The target is a NIPSNAP domain-containing protein, possibly a single domain of it.

Target sequence: MNLTCFIRYQIDPFQREAFQAYAEHWGRIIPRCGGHLLGYFLPHEGSNDIAWGLIGFDGLAAYEAYRARLKADPEGRENFQRAQRGRFILREERSFCEGVPGTLNLQPR

Starting nanobody, numbered sequentially along the chain: QVQLQESGGGLVQPGGSLRLSCAASGSIASFYDMGWYRQPPGKQREWVATIFSSGSTFYADSVKGRFAISRDNAKNTVYLQMNDLKPEDTAVYYCNANKGPDESWGQGTQVTVSS

In silico complex, binder last:
């Protein structure tokens, strides 16, 4: 896993629970579609409307294959549609970053 | 928001071929991916094929080896070449394009495969 997709969400702060449910659905769907879901993170202190999703991949080719599997997944399609209908995500930005070897420790044992 | 217009649908015998076209009202080079979905009679819309900005293509298992997606950025058009058509390929075929959170759909074109 040498690539991490950082998804920065600007959410509707009055629909925090809708975004939480959205993230919980991804918690099941993303792994079965080949994404290494590192976590979803809700705003806590500071801003009240910025959330994050972090998903690891073995490169951009793996990311593209993952995206295709999401399109084939009925629950994945429904989760995308739920967000469009609910309008709880106001803006979404993606950054693909290389992990620094030996520093990735989001799954402590 | 880019508008998408499908064409090329029709009635064809089993084993036959059709080529669907999806013309965009603006540049398709800026989309992350474009593709095709279909809705068979009485069923939910299902994914068929996707082409990414990288040129990589992906297909649903049910069409792999028979369908080929391609694009022409200069003509702002995406194509779906459908070969060895079967009755179960009967559906309304929709073009789809994605650019960040923005998703665009065409109106659909009917493909009917019957003997």

All structures and binding effects here are computed predictions, not experimental results.

The D33S variant's engagement with the target is predicted to fade sharply. In the starting design, Asp33 in CDR1 forms a salt bridge with Lys71 on a target helix. Serine is shorter and uncharged, and the variant has no reliable pose, which suggests that the charge pair helps anchor the binder. The starting design remains the current lead.

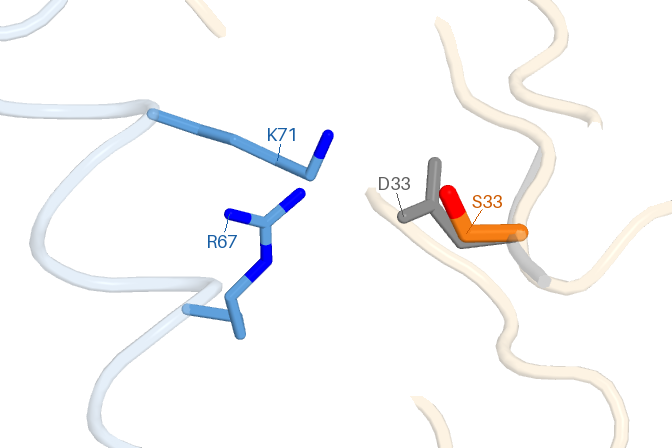
D33S laid onto the earlier pose near target Arg67 and Lys71, with the old side chain in gray, the new one in orange and target residues in blue. Each close-up shows one of several predicted models, with close polar atoms joined by dashes; some don't hold up in repeat predictions, and the text doesn't count them.

Checked in silico, S54R looks like a binder upgrade. Ser54 in CDR2 hydrogen-bonds to the target's Glu64. Arginine turns that into a salt bridge and also rests against target Leu60, so its positive tip and long aliphatic stem both seem to suit this helical patch. This variant becomes the current lead.

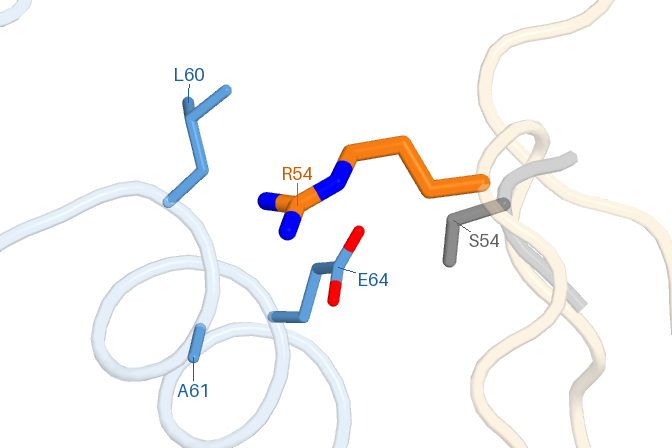
S54R with target Leu60, Ala61 and Glu64.

Following S56G, the complex shows impaired binding in the model. Ser56, also in CDR2, makes its own hydrogen bond to target Glu64, whereas glycine has no side chain and only grazes that residue. The binder's Asn98 picks up a hydrogen bond to target Arg67, but this apparently does not make up for the missing hydroxyl or a looser loop. The swap is dropped.

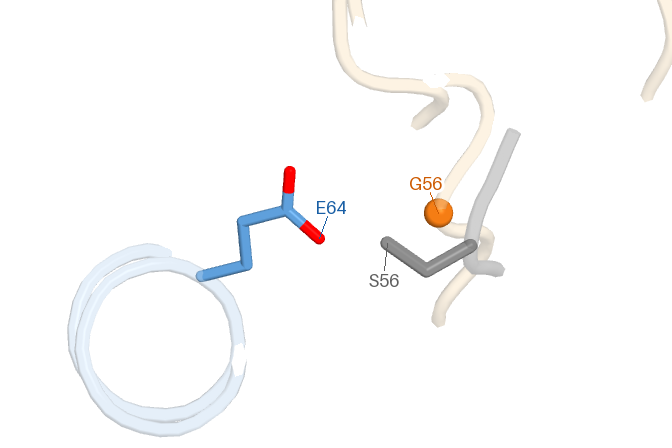
S56G with target Glu64.

The S56Y variant's predicted engagement falls steeply. Tyrosine keeps a hydroxyl but carries it at the end of a large ring, probably too far out to reproduce the bond from Ser56 to target Glu64. No dependable pose emerges, so crowding is only a possible explanation. Ser56 stays.

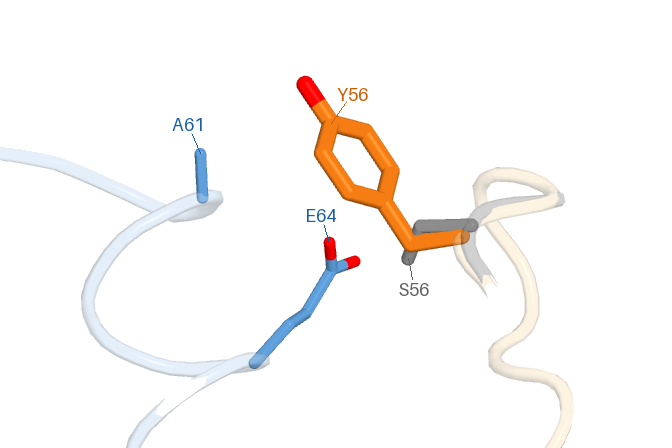
S56Y laid onto the earlier pose, with target Ala61 and Glu64.

In silico, D33E with F52Y looks like a major downgrade. In the current lead, Asp33 pairs with target Lys71, and Phe52 in CDR2 lies against target Glu64 and Arg67. One swap lengthens the acid and the other adds a hydroxyl to the ring. The model cannot place this binder with confidence, and the result does not separate the two effects. Neither swap is taken from this variant.

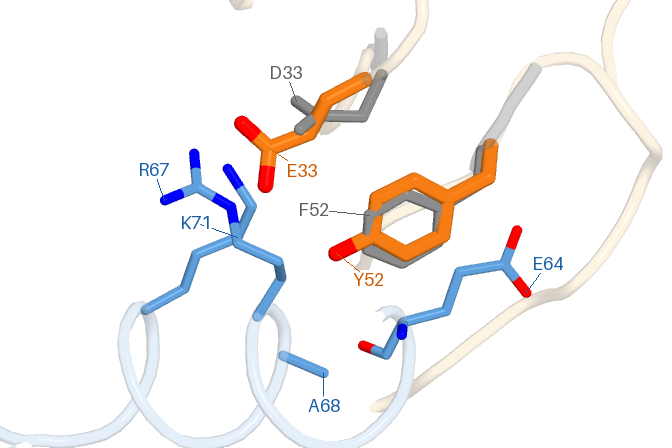
F52Y and D33E laid onto the earlier pose, with target Glu64, Arg67, Ala68 and Lys71.

Following D33E with N98Q, the complex shows greatly improved predicted binding. Each swap adds one methylene to a side chain. Where Asp33 pairs only with target Lys71, Glu33 forms salt bridges with both Arg67 and Lys71 and packs along them. In CDR3, Asn98 merely brushes those two residues, while Gln98 hydrogen-bonds to Lys71 and rests on target Phe80. The binder's backbone also gains hydrogen bonds, from Gly100 to target Arg67 and from Glu103 to target Gln84.

Extra reach plausibly explains the gain, though it cannot be assigned to either swap alone. Glu33 is evidently acceptable here, which casts suspicion on Tyr52 in the previous variant. Both swaps join S54R in the current lead.

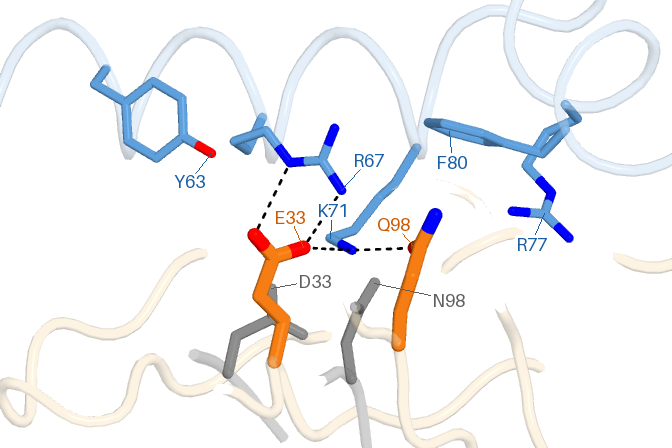
D33E and N98Q with target Tyr63, Arg67, Lys71, Arg77 and Phe80.

The R54M variant's engagement with the target likely fades a great deal. Methionine is long and flexible like arginine, but it has no charge. It makes only glancing contact with target Glu64 and does not keep the packing on Leu60. Target Arg67 also loses its packing with the binder's Glu33 and its backbone bond to Gly100. Length without a polar partner for Glu64 appears insufficient, and Arg54 stays.

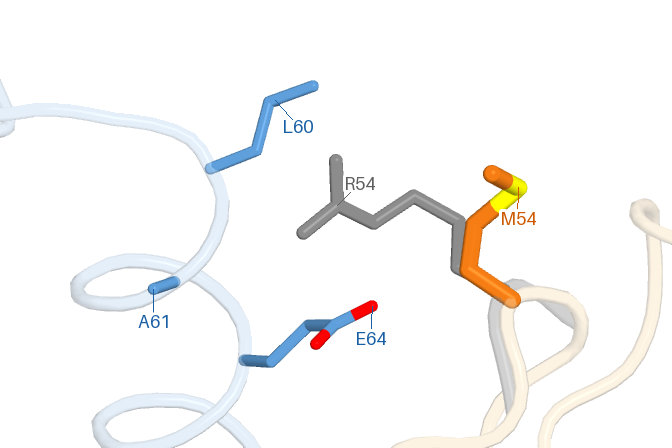
R54M with target Leu60, Ala61 and Glu64.

Checked in silico, Q98H comes out as a large downgrade. The flexible amide of Gln98 bonds to target Lys71 while its side chain lies on Phe80; the stiffer histidine ring scarcely meets Arg67 or Lys71. The binder shifts, bringing its Pro101 against target Arg91. Its Glu33 no longer packs on Arg67 and Lys71, and framework Tyr37 loses a hydrogen bond that it makes to target Arg77 in the current lead. Gln98 seems to help set the whole pose, and it is retained.

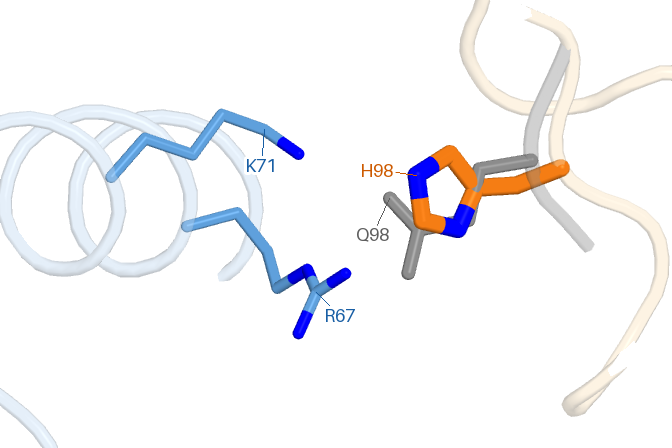
Q98H with target Arg67 and Lys71, the old binder laid onto the new pose.

Following R54N with S56D, modelled binding is severely impaired. Both positions face target Glu64, Arg54 through a salt bridge and Ser56 through a hydrogen bond. Asparagine gives up the positive charge and the length that reaches target Leu60, while aspartate would put a negative charge near Glu64. Either could account for the lack of a credible pose. Both swaps are discarded.

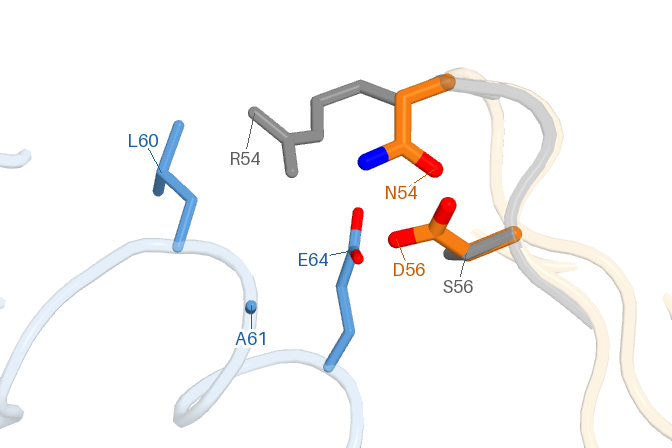
R54N and S56D laid onto the earlier pose, with target Leu60, Ala61 and Glu64.

With R54N and D102G, engagement is expected to weaken markedly. Asp102 in CDR3 only skims target Gln84, whereas Arg54 holds both Leu60 and Glu64. The variant has no trustworthy pose. Losing the arginine is the likelier cause, given the methionine result, but glycine could also loosen CDR3. The current lead is unchanged.

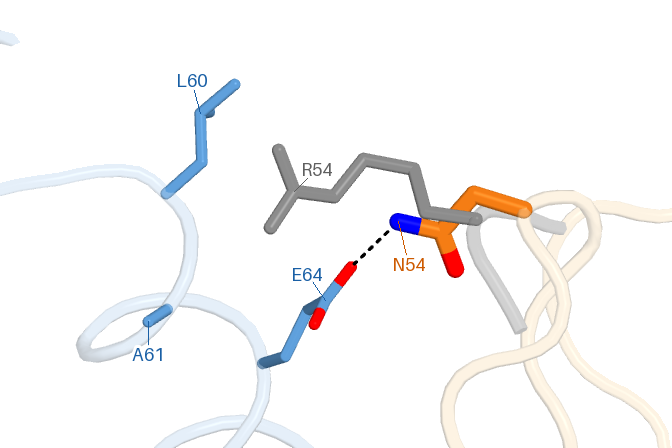
R54N with target Leu60, Ala61 and Glu64.

In silico, Q98D looks like a binder downgrade. Aspartate trades the contacts of Gln98 with target Lys71 and Phe80 for salt bridges to Arg67 and to Arg94 on a target strand. The pose moves, and the binder's Pro101 settles against target Glu93. As with histidine, Glu33 loses its packing on Arg67 and Lys71, and Tyr37 its bond to Arg77. The new charge pairs apparently do not repay what the shift costs, so Gln98 stays.

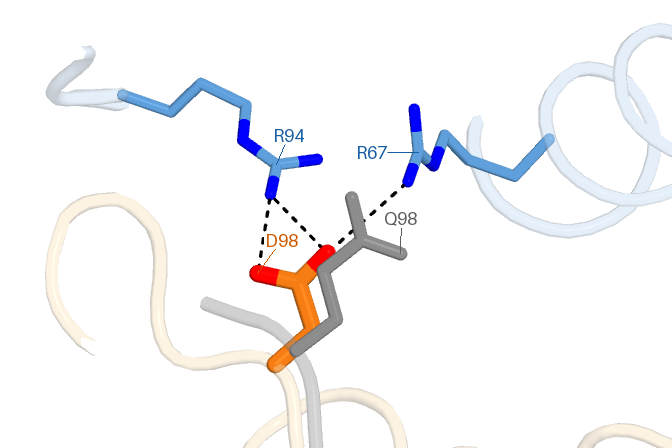
Q98D with target Arg67 and Arg94, the old binder laid onto the new pose.

Following S56P with G100D, the complex shows weaker predicted binding. Proline cannot supply the hydrogen bond of Ser56 and hardly contacts target Glu64. In CDR3, Asp100 forms a salt bridge with target Arg94 in place of the backbone bond from Gly100 to Arg67. Again the binder loses the Glu33 packing on Arg67 and Lys71 and the Tyr37 bond to Arg77. Reaching for Arg94 may pull it away from these contacts, although proline could also be responsible. Neither swap is kept.

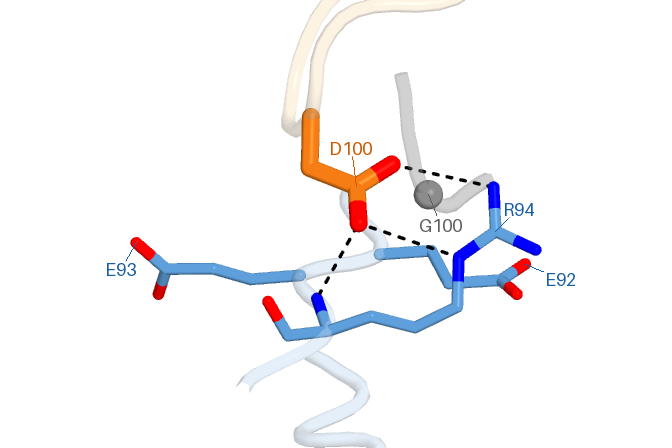
G100D with target Glu92, Glu93 and Arg94, the old binder laid onto the new pose.

The K99N variant's engagement likely fades substantially. Neither lysine nor asparagine at this CDR3 position touches the target consistently, so direct contacts do not explain the result. Elsewhere, the binder's Tyr32 gains packing on target Tyr63, while Glu33 stops packing on Lys71 and Glu103 loses its backbone bond to Gln84. Lys99 may support the loop's shape or the binder's charge balance, and it is retained.

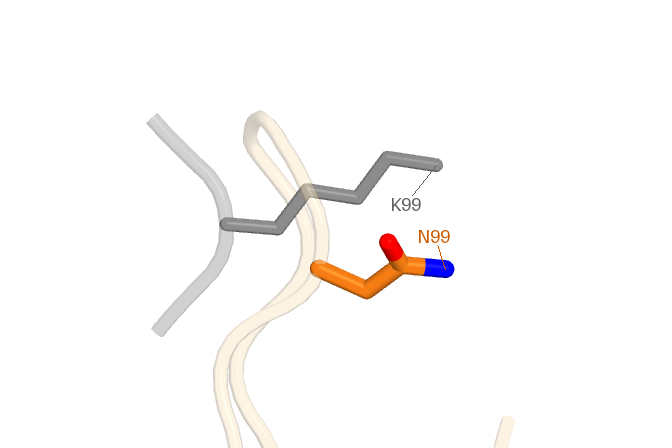
K99N, with no target residue close enough to be drawn.

Checked in silico, S56H reads as a downgrade. Histidine preserves the hydrogen bond that Ser56 makes to target Glu64 and adds packing against it, so the contacts alone do not account for the decline. Taken with the glycine and tyrosine variants, it suggests that the site prefers a side chain that is both small and able to donate a hydrogen bond. Ser56 stays.

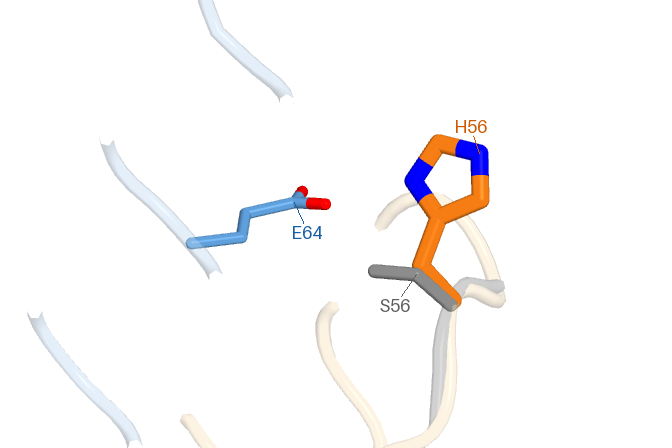
S56H with target Glu64.

Following R54S with E103D, computed binding is heavily impaired. Ser54 returns to a hydrogen bond with target Glu64, giving up the salt bridge and the Leu60 contact. In CDR3, Glu103 has a salt bridge to target Arg77 and a backbone bond to Gln84; the shorter aspartate keeps neither and only brushes Gln84. The binder's Tyr32 gains contacts with target Tyr63 and Glu64, but the Glu33 packing on Arg67 and Lys71 and the Tyr37 bond to Arg77 disappear. Serine has already compared poorly with arginine at position 54, so the share due to E103D is uncertain. Both swaps are dropped.

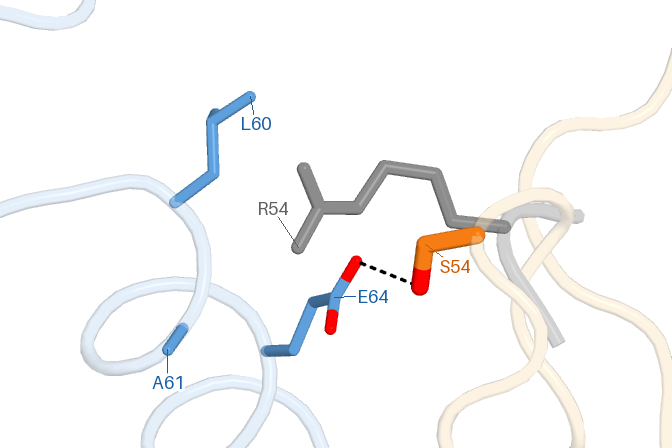
R54S with target Leu60, Ala61 and Glu64.

The P101S variant's engagement with the target likely intensifies. Pro101 in CDR3 simply rests against Glu92 on a target strand. Serine hydrogen-bonds to that residue through both its backbone and its side chain. Unlike proline, it has a backbone NH and a hydroxyl to offer, which probably suits this acidic partner. The swap is carried into the current lead.

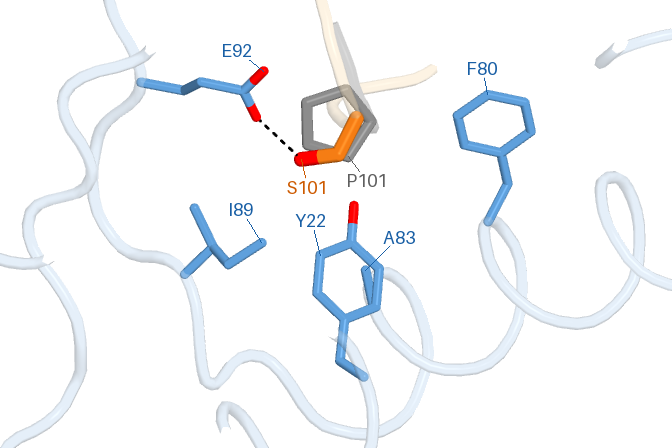
P101S with target Tyr22, Phe80, Ala83, Ile89 and Glu92.

In silico, R54Y with G100R looks like a severe downgrade. Tyr54 makes no lasting contact with the target, forfeiting the hold of Arg54 on Leu60 and Glu64. Arg100 keeps the backbone bond that glycine makes to target Arg67 and adds packing on Glu92 and Arg94. The visible loss is at position 54, though the added bulk and charge at position 100 are not tested separately. Neither swap is kept.

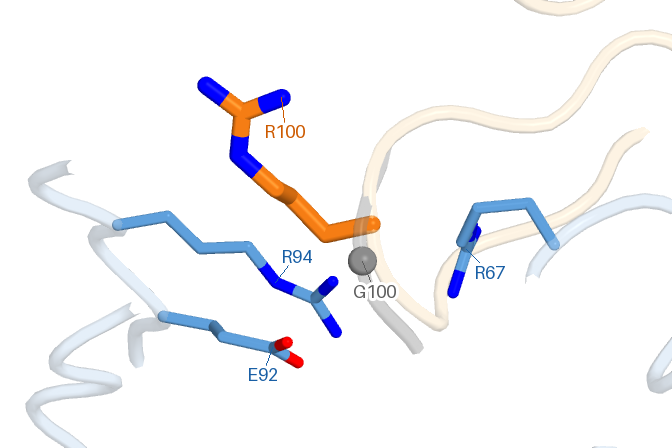
G100R with target Arg67, Glu92 and Arg94.

Following E33D with R54D, the complex shows far poorer predicted binding. Shortening Glu33 probably sacrifices the reach that lets it span target Arg67 and Lys71. Asp54 replaces the positive partner of target Glu64 with a like charge, which should repel it. With no convincing pose, both explanations remain inferences. The current lead stands.

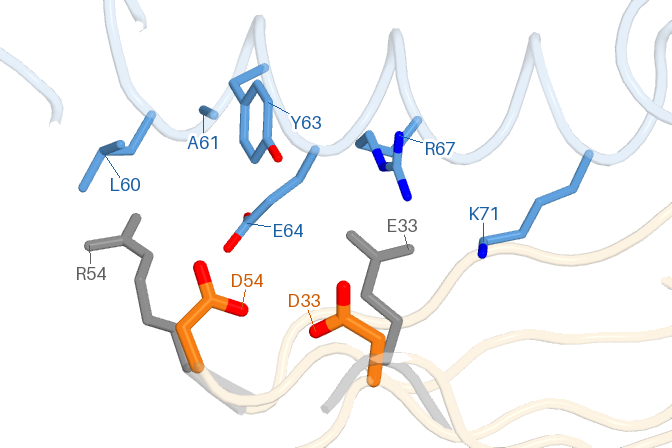
E33D and R54D laid onto the earlier pose, with target Leu60, Ala61, Tyr63, Glu64, Arg67 and Lys71.

The F52L variant's engagement is predicted to drop sharply. The flat ring of Phe52 lies against target Glu64 and Arg67. Leucine is also hydrophobic, but it is smaller and branched, and the model finds no reliable pose for the variant. The ring's shape, perhaps along with its attraction to the arginine's positive charge, seems to matter. Phe52 stays.

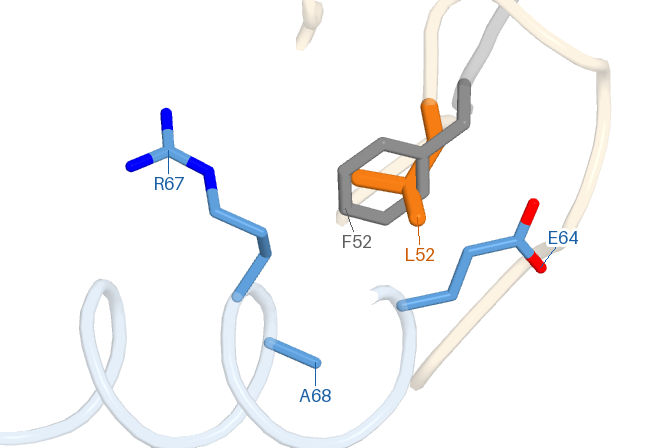
F52L laid onto the earlier pose, with target Glu64, Arg67 and Ala68.

The best design overall carries D33E, S54R, N98Q and P101S. It is predicted to bind far better than the starting nanobody, with a confidently modelled interface.

Final sequence: QVQLQESGGGLVQPGGSLRLSCAASGSIASFYEMGWYRQPPGKQREWVATIFSRGSTFYADSVKGRFAISRDNAKNTVYLQMNDLKPEDTAVYYCNAQKGSDESWGQGTQVTVSS

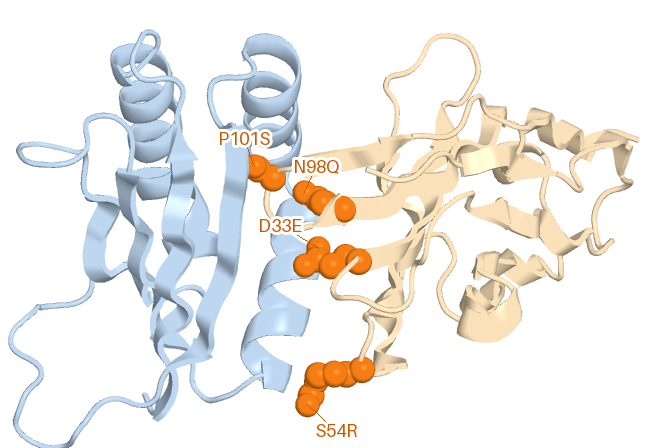
The whole final complex, with the target in pale blue, the binder in pale orange and side chains that differ from the start as orange spheres.

The predictions favor a binder that matches the charges along the target's helical face with side chains long enough to reach them. Target Arg67 and Lys71 are best served by glutamate at binder position 33 together with glutamine at 98, which also covers target Phe80. Target Glu64 favors arginine at 54, the small hydroxyl of serine at 56 and the ring of phenylalanine at 52. In CDR3, serine at 101 supplies hydrogen bonds to target Glu92, while Gly100 bonds to Arg67 and Glu103 to Arg77 and Gln84. The binder's Tyr37, Trp47, Thr50 and Phe58 complete the interface, the last three packing on the target between Glu64 and Ala72, though none of them is varied here.

The predictions disfavor removing the charge at binder position 33 or 54, placing acids opposite target Glu64, putting glycine or a ring at 56, and replacing Phe52 with leucine. Lys99 is worth keeping even without a steady contact of its own. New salt bridges to target Arg94 appear to be a poor trade when they come at the expense of the packing on Arg67 and Lys71.